# Designing a minibinder against an HTH luxR-type protein

The target is an HTH luxR-type domain-containing protein from Enterobacterales.

Target sequence, possibly one domain of the protein: MLNSFQSWPLRSLFPELSESQFRAAALYALGTSNREAASICCITESAIKKHLARSREALGLEDLASLRTLFNCRMLAGLYATIAELPSKSNPAVLSAV

Starting minibinder: GMSSKEKIKYLEKAYKKAKKRQAEIDDDDDDDDDDKRRRLRRDIALYILEQANYLLAIKDEMTLEERVKAVEILIKFMALAQ

The predicted pose of the binder on its target:
């Protein structure tokens, strides 16, 4: 299910994480139970817990609450960065009097 | 494809539907409420991830105001998922 989302730009915000770690961390951070995350990812709950622990370690975090906070904050920062990247959509400066 | 204004409207409708579904579960004193809550949280999480990925992928199809609105709706979704 989640693996059908292809190469997500969202994943690029988490280069520390493998694909499996990213999927588990994302579902956890957004409130998905480990049981449901296991079903979505087609793996066991034990594998989900392993991926979460390794995600926490890869990001240098002490607990899963910090993993959730960091994931959501980085996701939001990435979304707001796309707003900052938009040029003003007023016309390009056309002071082309040369 | 769907215009950026239609996408904003669709996001708002999806949020309202999710919120209504949560309220219906909260009012229900059924033994299977835990399963319903788990599935709702799953559906919300997948939707948030899909929309976040979409917004990160599209740079030129929305105005600044539309993009701000879309992110605000997504934040409300995230609060609902807590």

All structures and binding outcomes here are computed predictions, not measurements.

1. Q: The starting design is our first template, the design to beat. Its Asn53, in helix 2, rests against target Trp8 and Pro9 and hydrogen-bonds to the backbone of Leu10. Is Asn53Asp likely to gain or lose affinity? A: It is predicted to lose a great deal. Asp53 keeps the hydrogen bond and touches target Trp8 and Leu10. The two side chains are almost the same size, so the likely cost is placing a negative charge among nonpolar groups, where water cannot easily stabilize it.

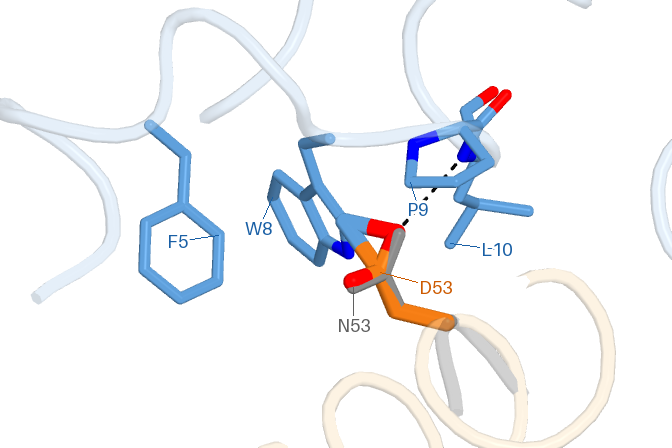
Asn53Asp beside target Trp8, Pro9 and Leu10, with the old side chain gray, the new one orange and target residues blue. These views use one predicted model apiece and draw its polar contacts as dashes; the text goes by what most predictions agree on, which may be fewer bonds.

2. Q: Binder Arg67, in helix 3, hydrogen-bonds to target Thr82 and lies against Thr82 and Ile83. Relative to the template, would Arg67Val be expected to raise or lower binding? A: Neither; predicted binding is about the same, and the swap is not kept. Val67 touches only Ile83. Elsewhere, binder Val71 picks up target Leu79, while binder Val68 and Met78 lose Ile83 and Leu30, respectively. The arginine's hydrogen bond appears dispensable.

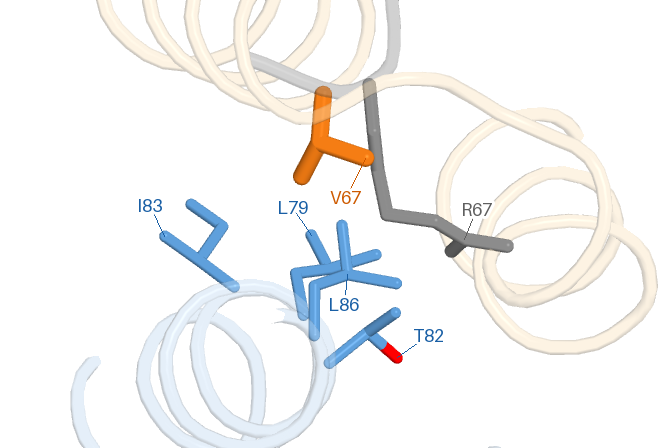
Arg67Val with target Leu79, Thr82 and Ile83.

3. Q: Binder Ala45, in helix 2, sits against target Leu30. Would Ala45Gln tighten or loosen the grip on the target? A: Loosen it sharply, according to the prediction. The candidate cannot be placed reliably on the target, so there are no new contacts to read. Alanine's lone methyl group probably allows a close approach that the longer, polar glutamine obstructs.

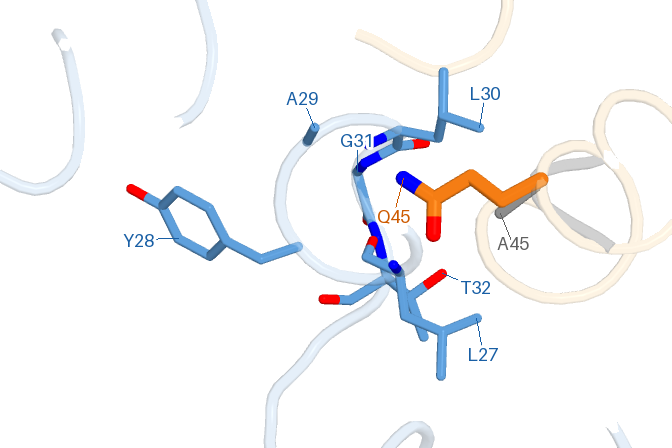
Ala45Gln laid onto the template's pose, near target Leu27, Leu30 and Gly31.

4. Q: Binder Leu56, in helix 2, nestles among target Pro9, Leu10 and Leu79, while binder Arg67 meets Thr82 and Ile83. If Leu56Phe+Arg67Ser were made, would binding suffer? A: Yes, predicted binding suffers badly. Phe56 keeps target Pro9 but trades Leu10 and Leu79 for Leu13 and Gly78. Ser67 touches only Ile83, which binder Val68 no longer reaches. Since valine is tolerated at 67, a poor fit of the bulky ring is a reasonable suspicion, but neither swap is tested alone.

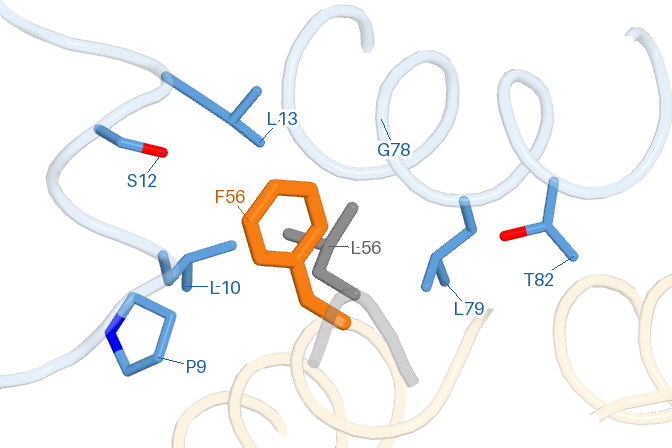
Leu56Phe among target Pro9, Leu10, Leu13, Gly78 and Leu79.

5. Q: Binder Asp26, in helix 1, makes no lasting contact with the target, and binder Ile75, in helix 3, leans on target Leu76 and Tyr80. Is Asp26Asn+Ile75Val a better binder than the template? A: Yes, it is predicted to be better, and it becomes the template. Asn26 stays out of contact, and Val75 keeps both partners. Binder Val71 and Leu74 gain target Leu79, and binder Arg67 moves its hydrogen bond to the backbone of Thr82. Binder Ala52 and Leu56 lose target Met75 and Leu79, respectively. The smaller valine may let helix 3 settle better, though removing a negative charge could also contribute.

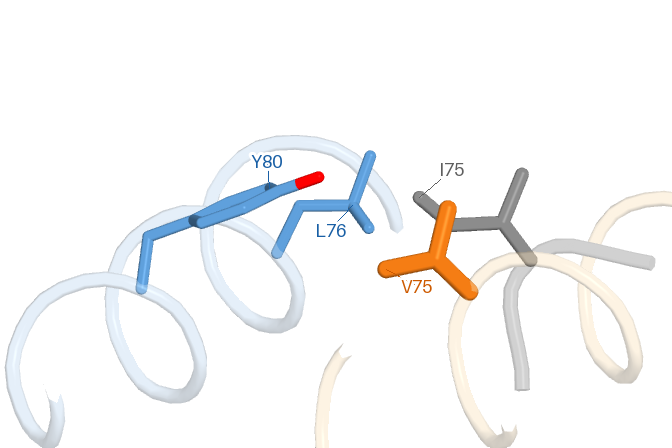
Ile75Val next to target Leu76 and Tyr80.

6. Q: In helix 2, binder Arg41 only grazes target Leu30, Gly31 and Thr32, and binder Ala45 rests on Leu30. Is Arg41Gln+Ala45His likely to gain or lose affinity? A: It is predicted to lose heavily. No trustworthy bound arrangement emerges. Crowding at position 45 would explain both this result and the earlier one with glutamine, although the loss of Arg41 may share the blame.

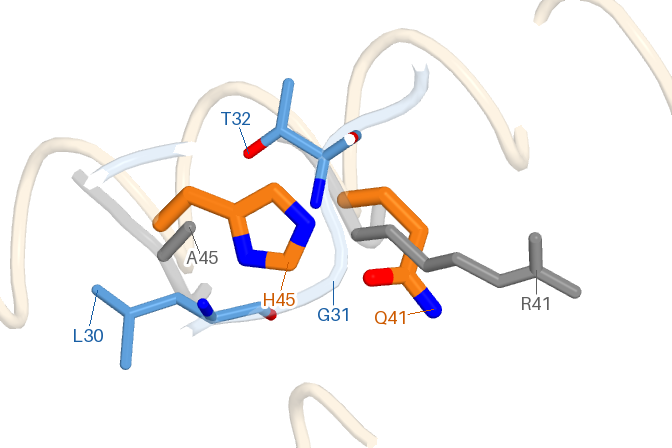
Arg41Gln+Ala45His near target Leu30, Gly31 and Thr32.

7. Q: Binder Val68, in helix 3, touches target Ile83. Would Val68Thr be expected to raise or lower binding relative to the template? A: Raise it, by the prediction, so Thr68 joins Asn26 and Val75 in the template. Threonine touches the same Ile83, and the contacts do not explain the gain. It has valine's branched shape with a hydroxyl in place of one methyl, which might suit a position partly exposed to water.

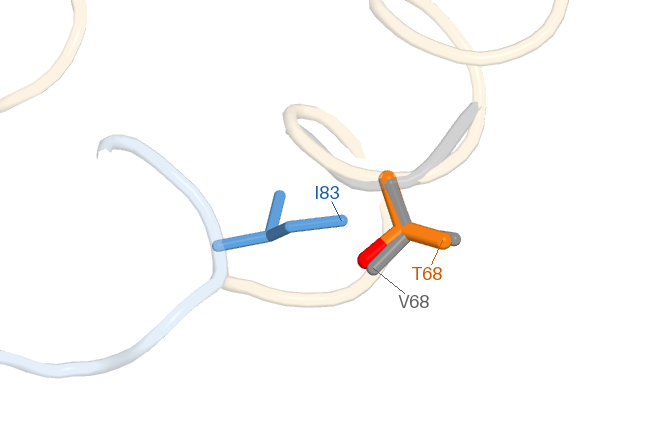
Val68Thr beside target Ile83.

8. Q: Binder Arg38 and Arg42, in helix 2, both form salt bridges with target Glu36. Arg38 also lies against target Ser33 and the like-charged Arg35, and Arg42 against Ile40. Would Arg38Gln+Arg42Tyr tighten or loosen the grip? A: The modelled grip loosens greatly. Gln38 hydrogen-bonds to target Arg35 and touches Glu36, while Tyr42 meets Thr32, Glu36 and Ile40. Both salt bridges are gone, and binder Val75 loses target Leu76. Pairing with the negative Glu36 seems worth more than the new contacts and any relief from repulsion.

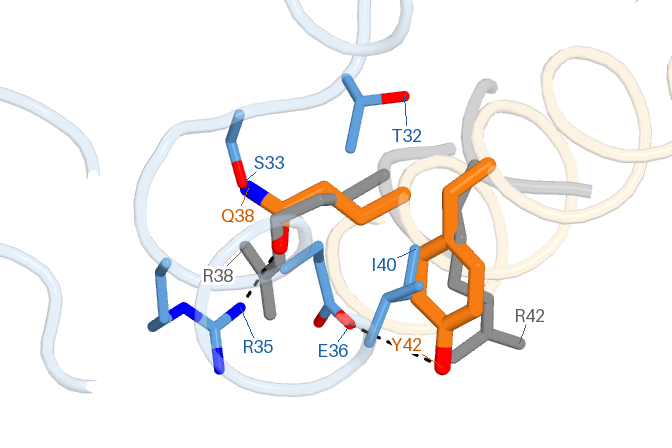
Arg38Gln+Arg42Tyr with target Ser33, Arg35, Glu36 and Ile40.

9. Q: Binder Arg42 pairs with target Glu36 and touches Ile40, whereas binder Leu55, farther along helix 2, just brushes target Leu79. Would binding suffer with Arg42Tyr+Leu55Met? A: Yes, it is expected to suffer severely. The candidate finds no dependable position on the target. Tyr42 is shared with the previous candidate, which points toward the missing salt bridge, but an effect of Met55 cannot be excluded.

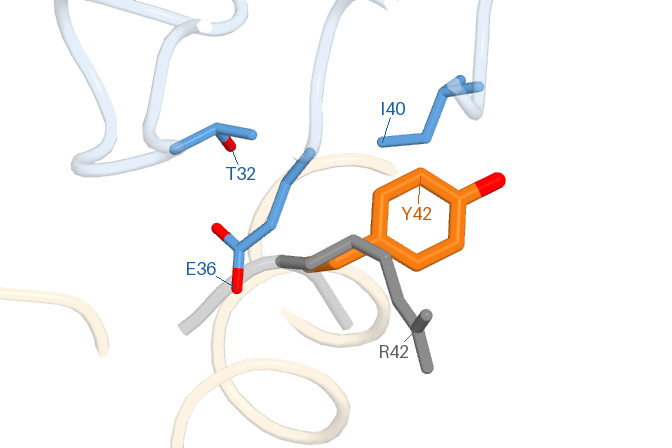
Arg42Tyr near target Thr32, Glu36 and Ile40.

10. Q: Binder Asn53 touches target Trp8 and hydrogen-bonds to the Leu10 backbone, while binder Arg67 touches target Thr82 and bonds to its backbone. Does Asn53Val+Arg67Met make a better binder than the template? A: No, it is predicted to be far poorer. Its placement is too uncertain to describe. Valine's side chain cannot hydrogen-bond, and Arg67 has been replaced before at no evident cost, so position 53 is the likelier cause, though the pair does not prove it.

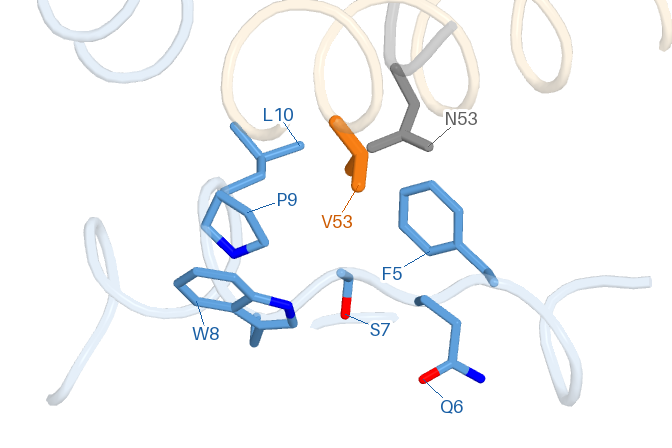
Asn53Val beside target Trp8, Pro9 and Leu10.

11. Q: Binder Lys16, in helix 1, has no regular partner on the target, and binder Thr68 touches target Ile83. Is Lys16Glu+Thr68Val likely to gain or lose affinity? A: It is predicted to lose affinity. Glu16 remains out of contact, Val68 still touches Ile83, and binder Val75 loses target Leu76. Undoing the favorable swap of candidate 7 plausibly accounts for the decline, while the effect of reversing the charge at 16 remains unknown.

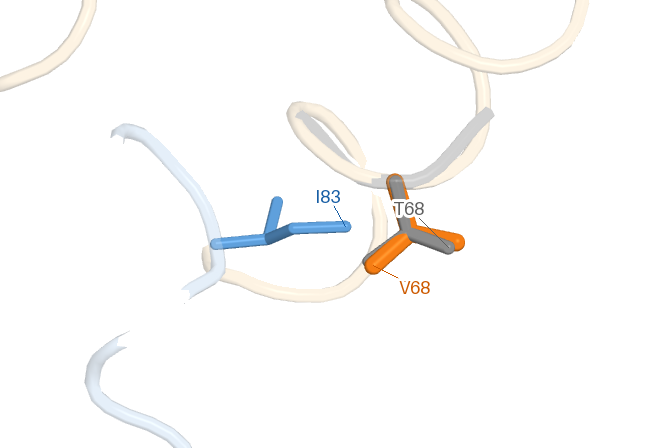
Thr68Val beside target Ile83.

12. Q: Binder Ala81, near the end of helix 3, is only just within reach of target Leu30 and Gly31. Should we expect Ala81Leu to raise or lower binding? A: Lower it, the prediction says. Leu81 does settle against Leu30, so the contacts alone do not account for the loss. The extra bulk may be awkward around a target residue that binder Ala45, Ile48, Leu49 and Met78 already cover.

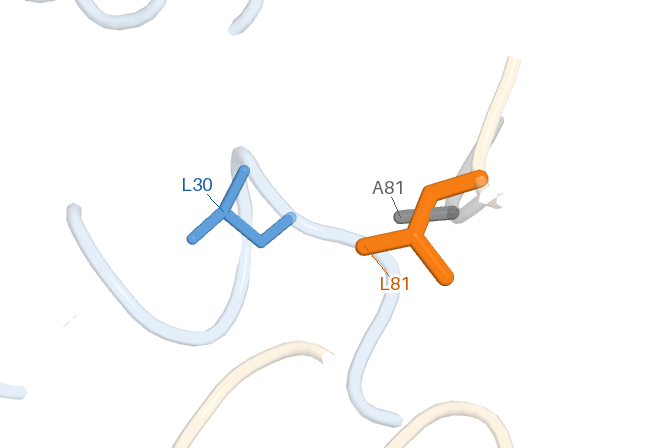
Ala81Leu next to target Leu30.

13. Q: Binder Val71, in helix 3, lies against target Leu79 and Tyr80. Would Val71Met tighten or loosen the grip? A: Loosen it, and by a wide predicted margin. Met71 keeps both partners and adds Ile83. Binder Ala52 and Leu56 reach target Leu79, and Leu56 also meets Thr82. However, binder Asn53 and Arg67 lose their hydrogen bonds to the target backbone, and binder Leu64 leaves Ile83. The longer side chain probably shifts how both helices sit, disturbing contacts well beyond its own.

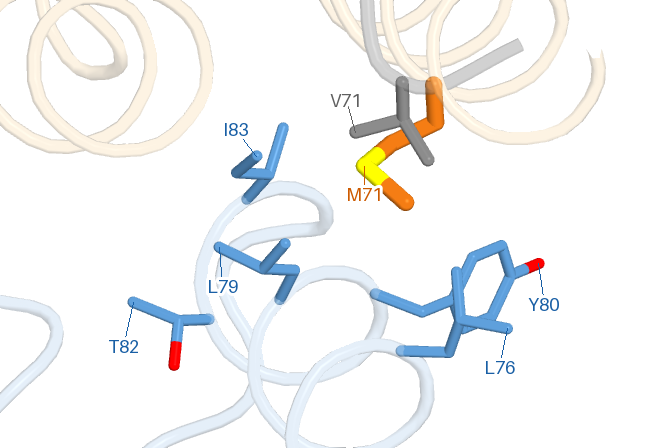
Val71Met among target Leu79, Tyr80 and Ile83.

14. Q: In the current template, Asn53 still touches target Trp8 and bonds to the Leu10 backbone. If Asn53Asp were made in this setting, would binding suffer? A: Yes, computed binding suffers. Asp53 keeps the hydrogen bond and touches Leu10, but loses Trp8. The drop is less severe than for candidate 1, yet both suggest that this site prefers a neutral hydrogen-bonding partner.

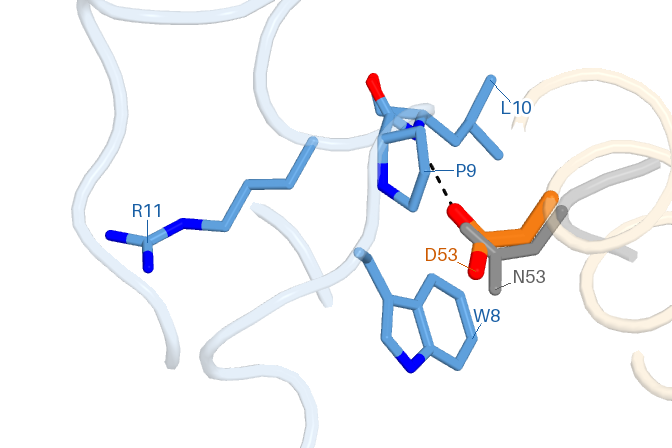
Asn53Asp with target Trp8, Pro9, Leu10 and Arg11.

15. Q: Binder Asn26 has no lasting target contact, while binder Leu46, in helix 2, sits among target Leu2, Leu27 and Ile40. Is Asn26Asp+Leu46Glu a better binder than the template? A: No, it is a much poorer one in the prediction. Asp26 stays out of contact, and Glu46 retains only Ile40. A carboxylate in this greasy patch is the probable problem, though restoring the charge at 26 may add to it.

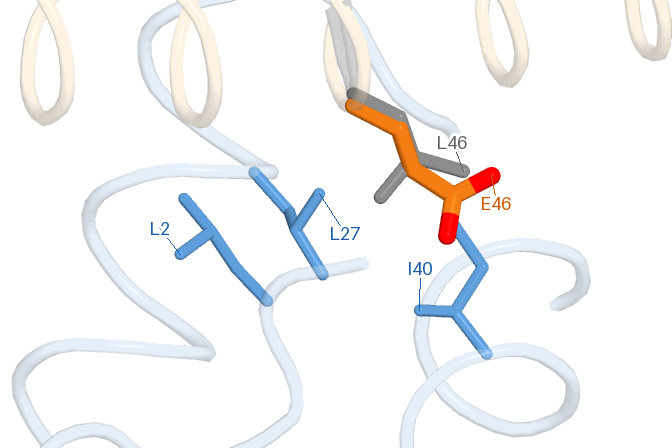
Leu46Glu among target Leu2, Leu27 and Ile40.

16. Q: Consider binder Leu46 again, with its target partners Leu2, Leu27 and Ile40. Is Leu46Val likely to gain or lose affinity? A: Likely neither; predicted affinity holds, and the template keeps leucine. The shorter Val46 only skims those three residues. Snug packing therefore seems optional here, suggesting that any harm from glutamate comes more from its charge than from lost contacts.

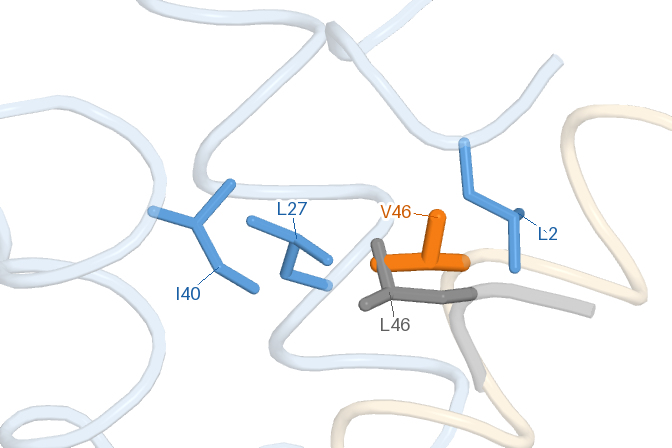
Leu46Val among target Leu2, Leu27 and Ile40.

17. Q: Binder Arg38 touches target Ser33 and Arg35, binder Arg42 touches Ile40, and both pair with target Glu36. Would Arg38Phe+Arg42Asn be expected to raise or lower binding? A: Lower it, with a large predicted drop. Phe38 rests on target Ser33 and Glu36, and Asn42 on Glu36 alone. Neither can form a salt bridge. As with candidate 8, touching the glutamate appears to be no substitute for balancing its charge, although each arginine's share is unresolved.

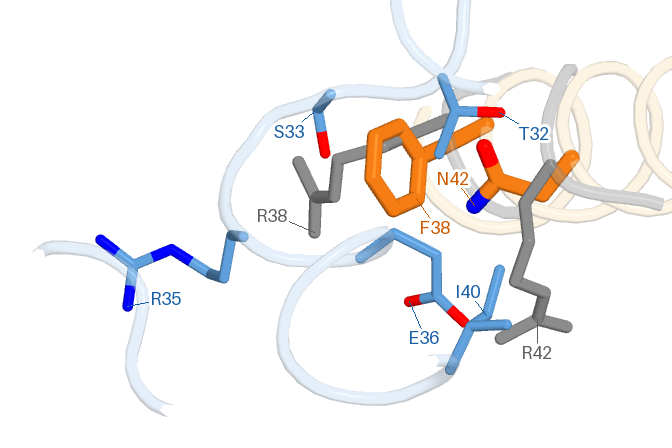
Arg38Phe+Arg42Asn with target Ser33, Arg35, Glu36 and Ile40.

The best design overall is candidate 7, which carries Asp26Asn+Val68Thr+Ile75Val. It is predicted to bind far better than the starting design, and its interface is modelled with confidence.

Final sequence: GMSSKEKIKYLEKAYKKAKKRQAEINDDDDDDDDDKRRRLRRDIALYILEQANYLLAIKDEMTLEERTKAVEILVKFMALAQ

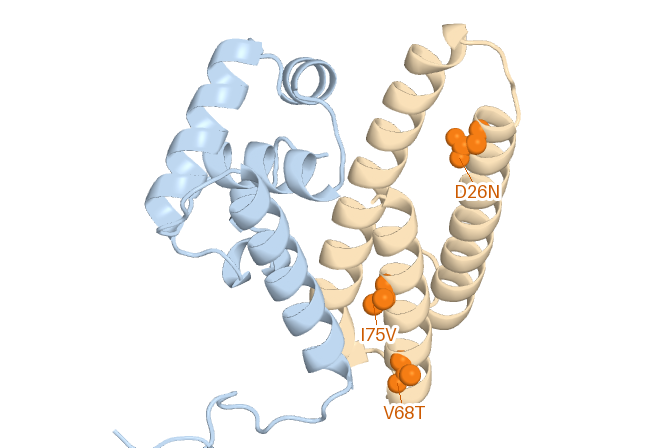
The final complex, with the target pale blue, the binder pale orange and the side chains changed by Asp26Asn+Val68Thr+Ile75Val as orange spheres.

What does this target want from a binder? The predictions favor a largely nonpolar face built from helices 2 and 3. Binder Ala45, Ile48, Leu49 and Met78 gather around target Leu30, and binder Leu56 covers target Pro9 and Leu10. Binder Leu64, Thr68, Val71, Leu74 and Val75 follow the target helix bearing Leu76, Leu79, Tyr80 and Ile83. Compact side chains fare well on this face: alanine at 45 and 81, threonine at 68, and valine at 71 and 75, the last tested only alongside Asp26Asn. Position 46 accepts leucine or valine, and 67 accepts arginine or valine.

The predictions also favor two polar anchors: binder Arg38 and Arg42 facing target Glu36, and a neutral Asn53 bonded to the target's Leu10 backbone. They argue against replacing that arginine pair with neutral residues, putting negative charge at binder positions 46 or 53, or adding bulk at 45, 71, 81 and possibly 56, even when a larger side chain makes new contacts.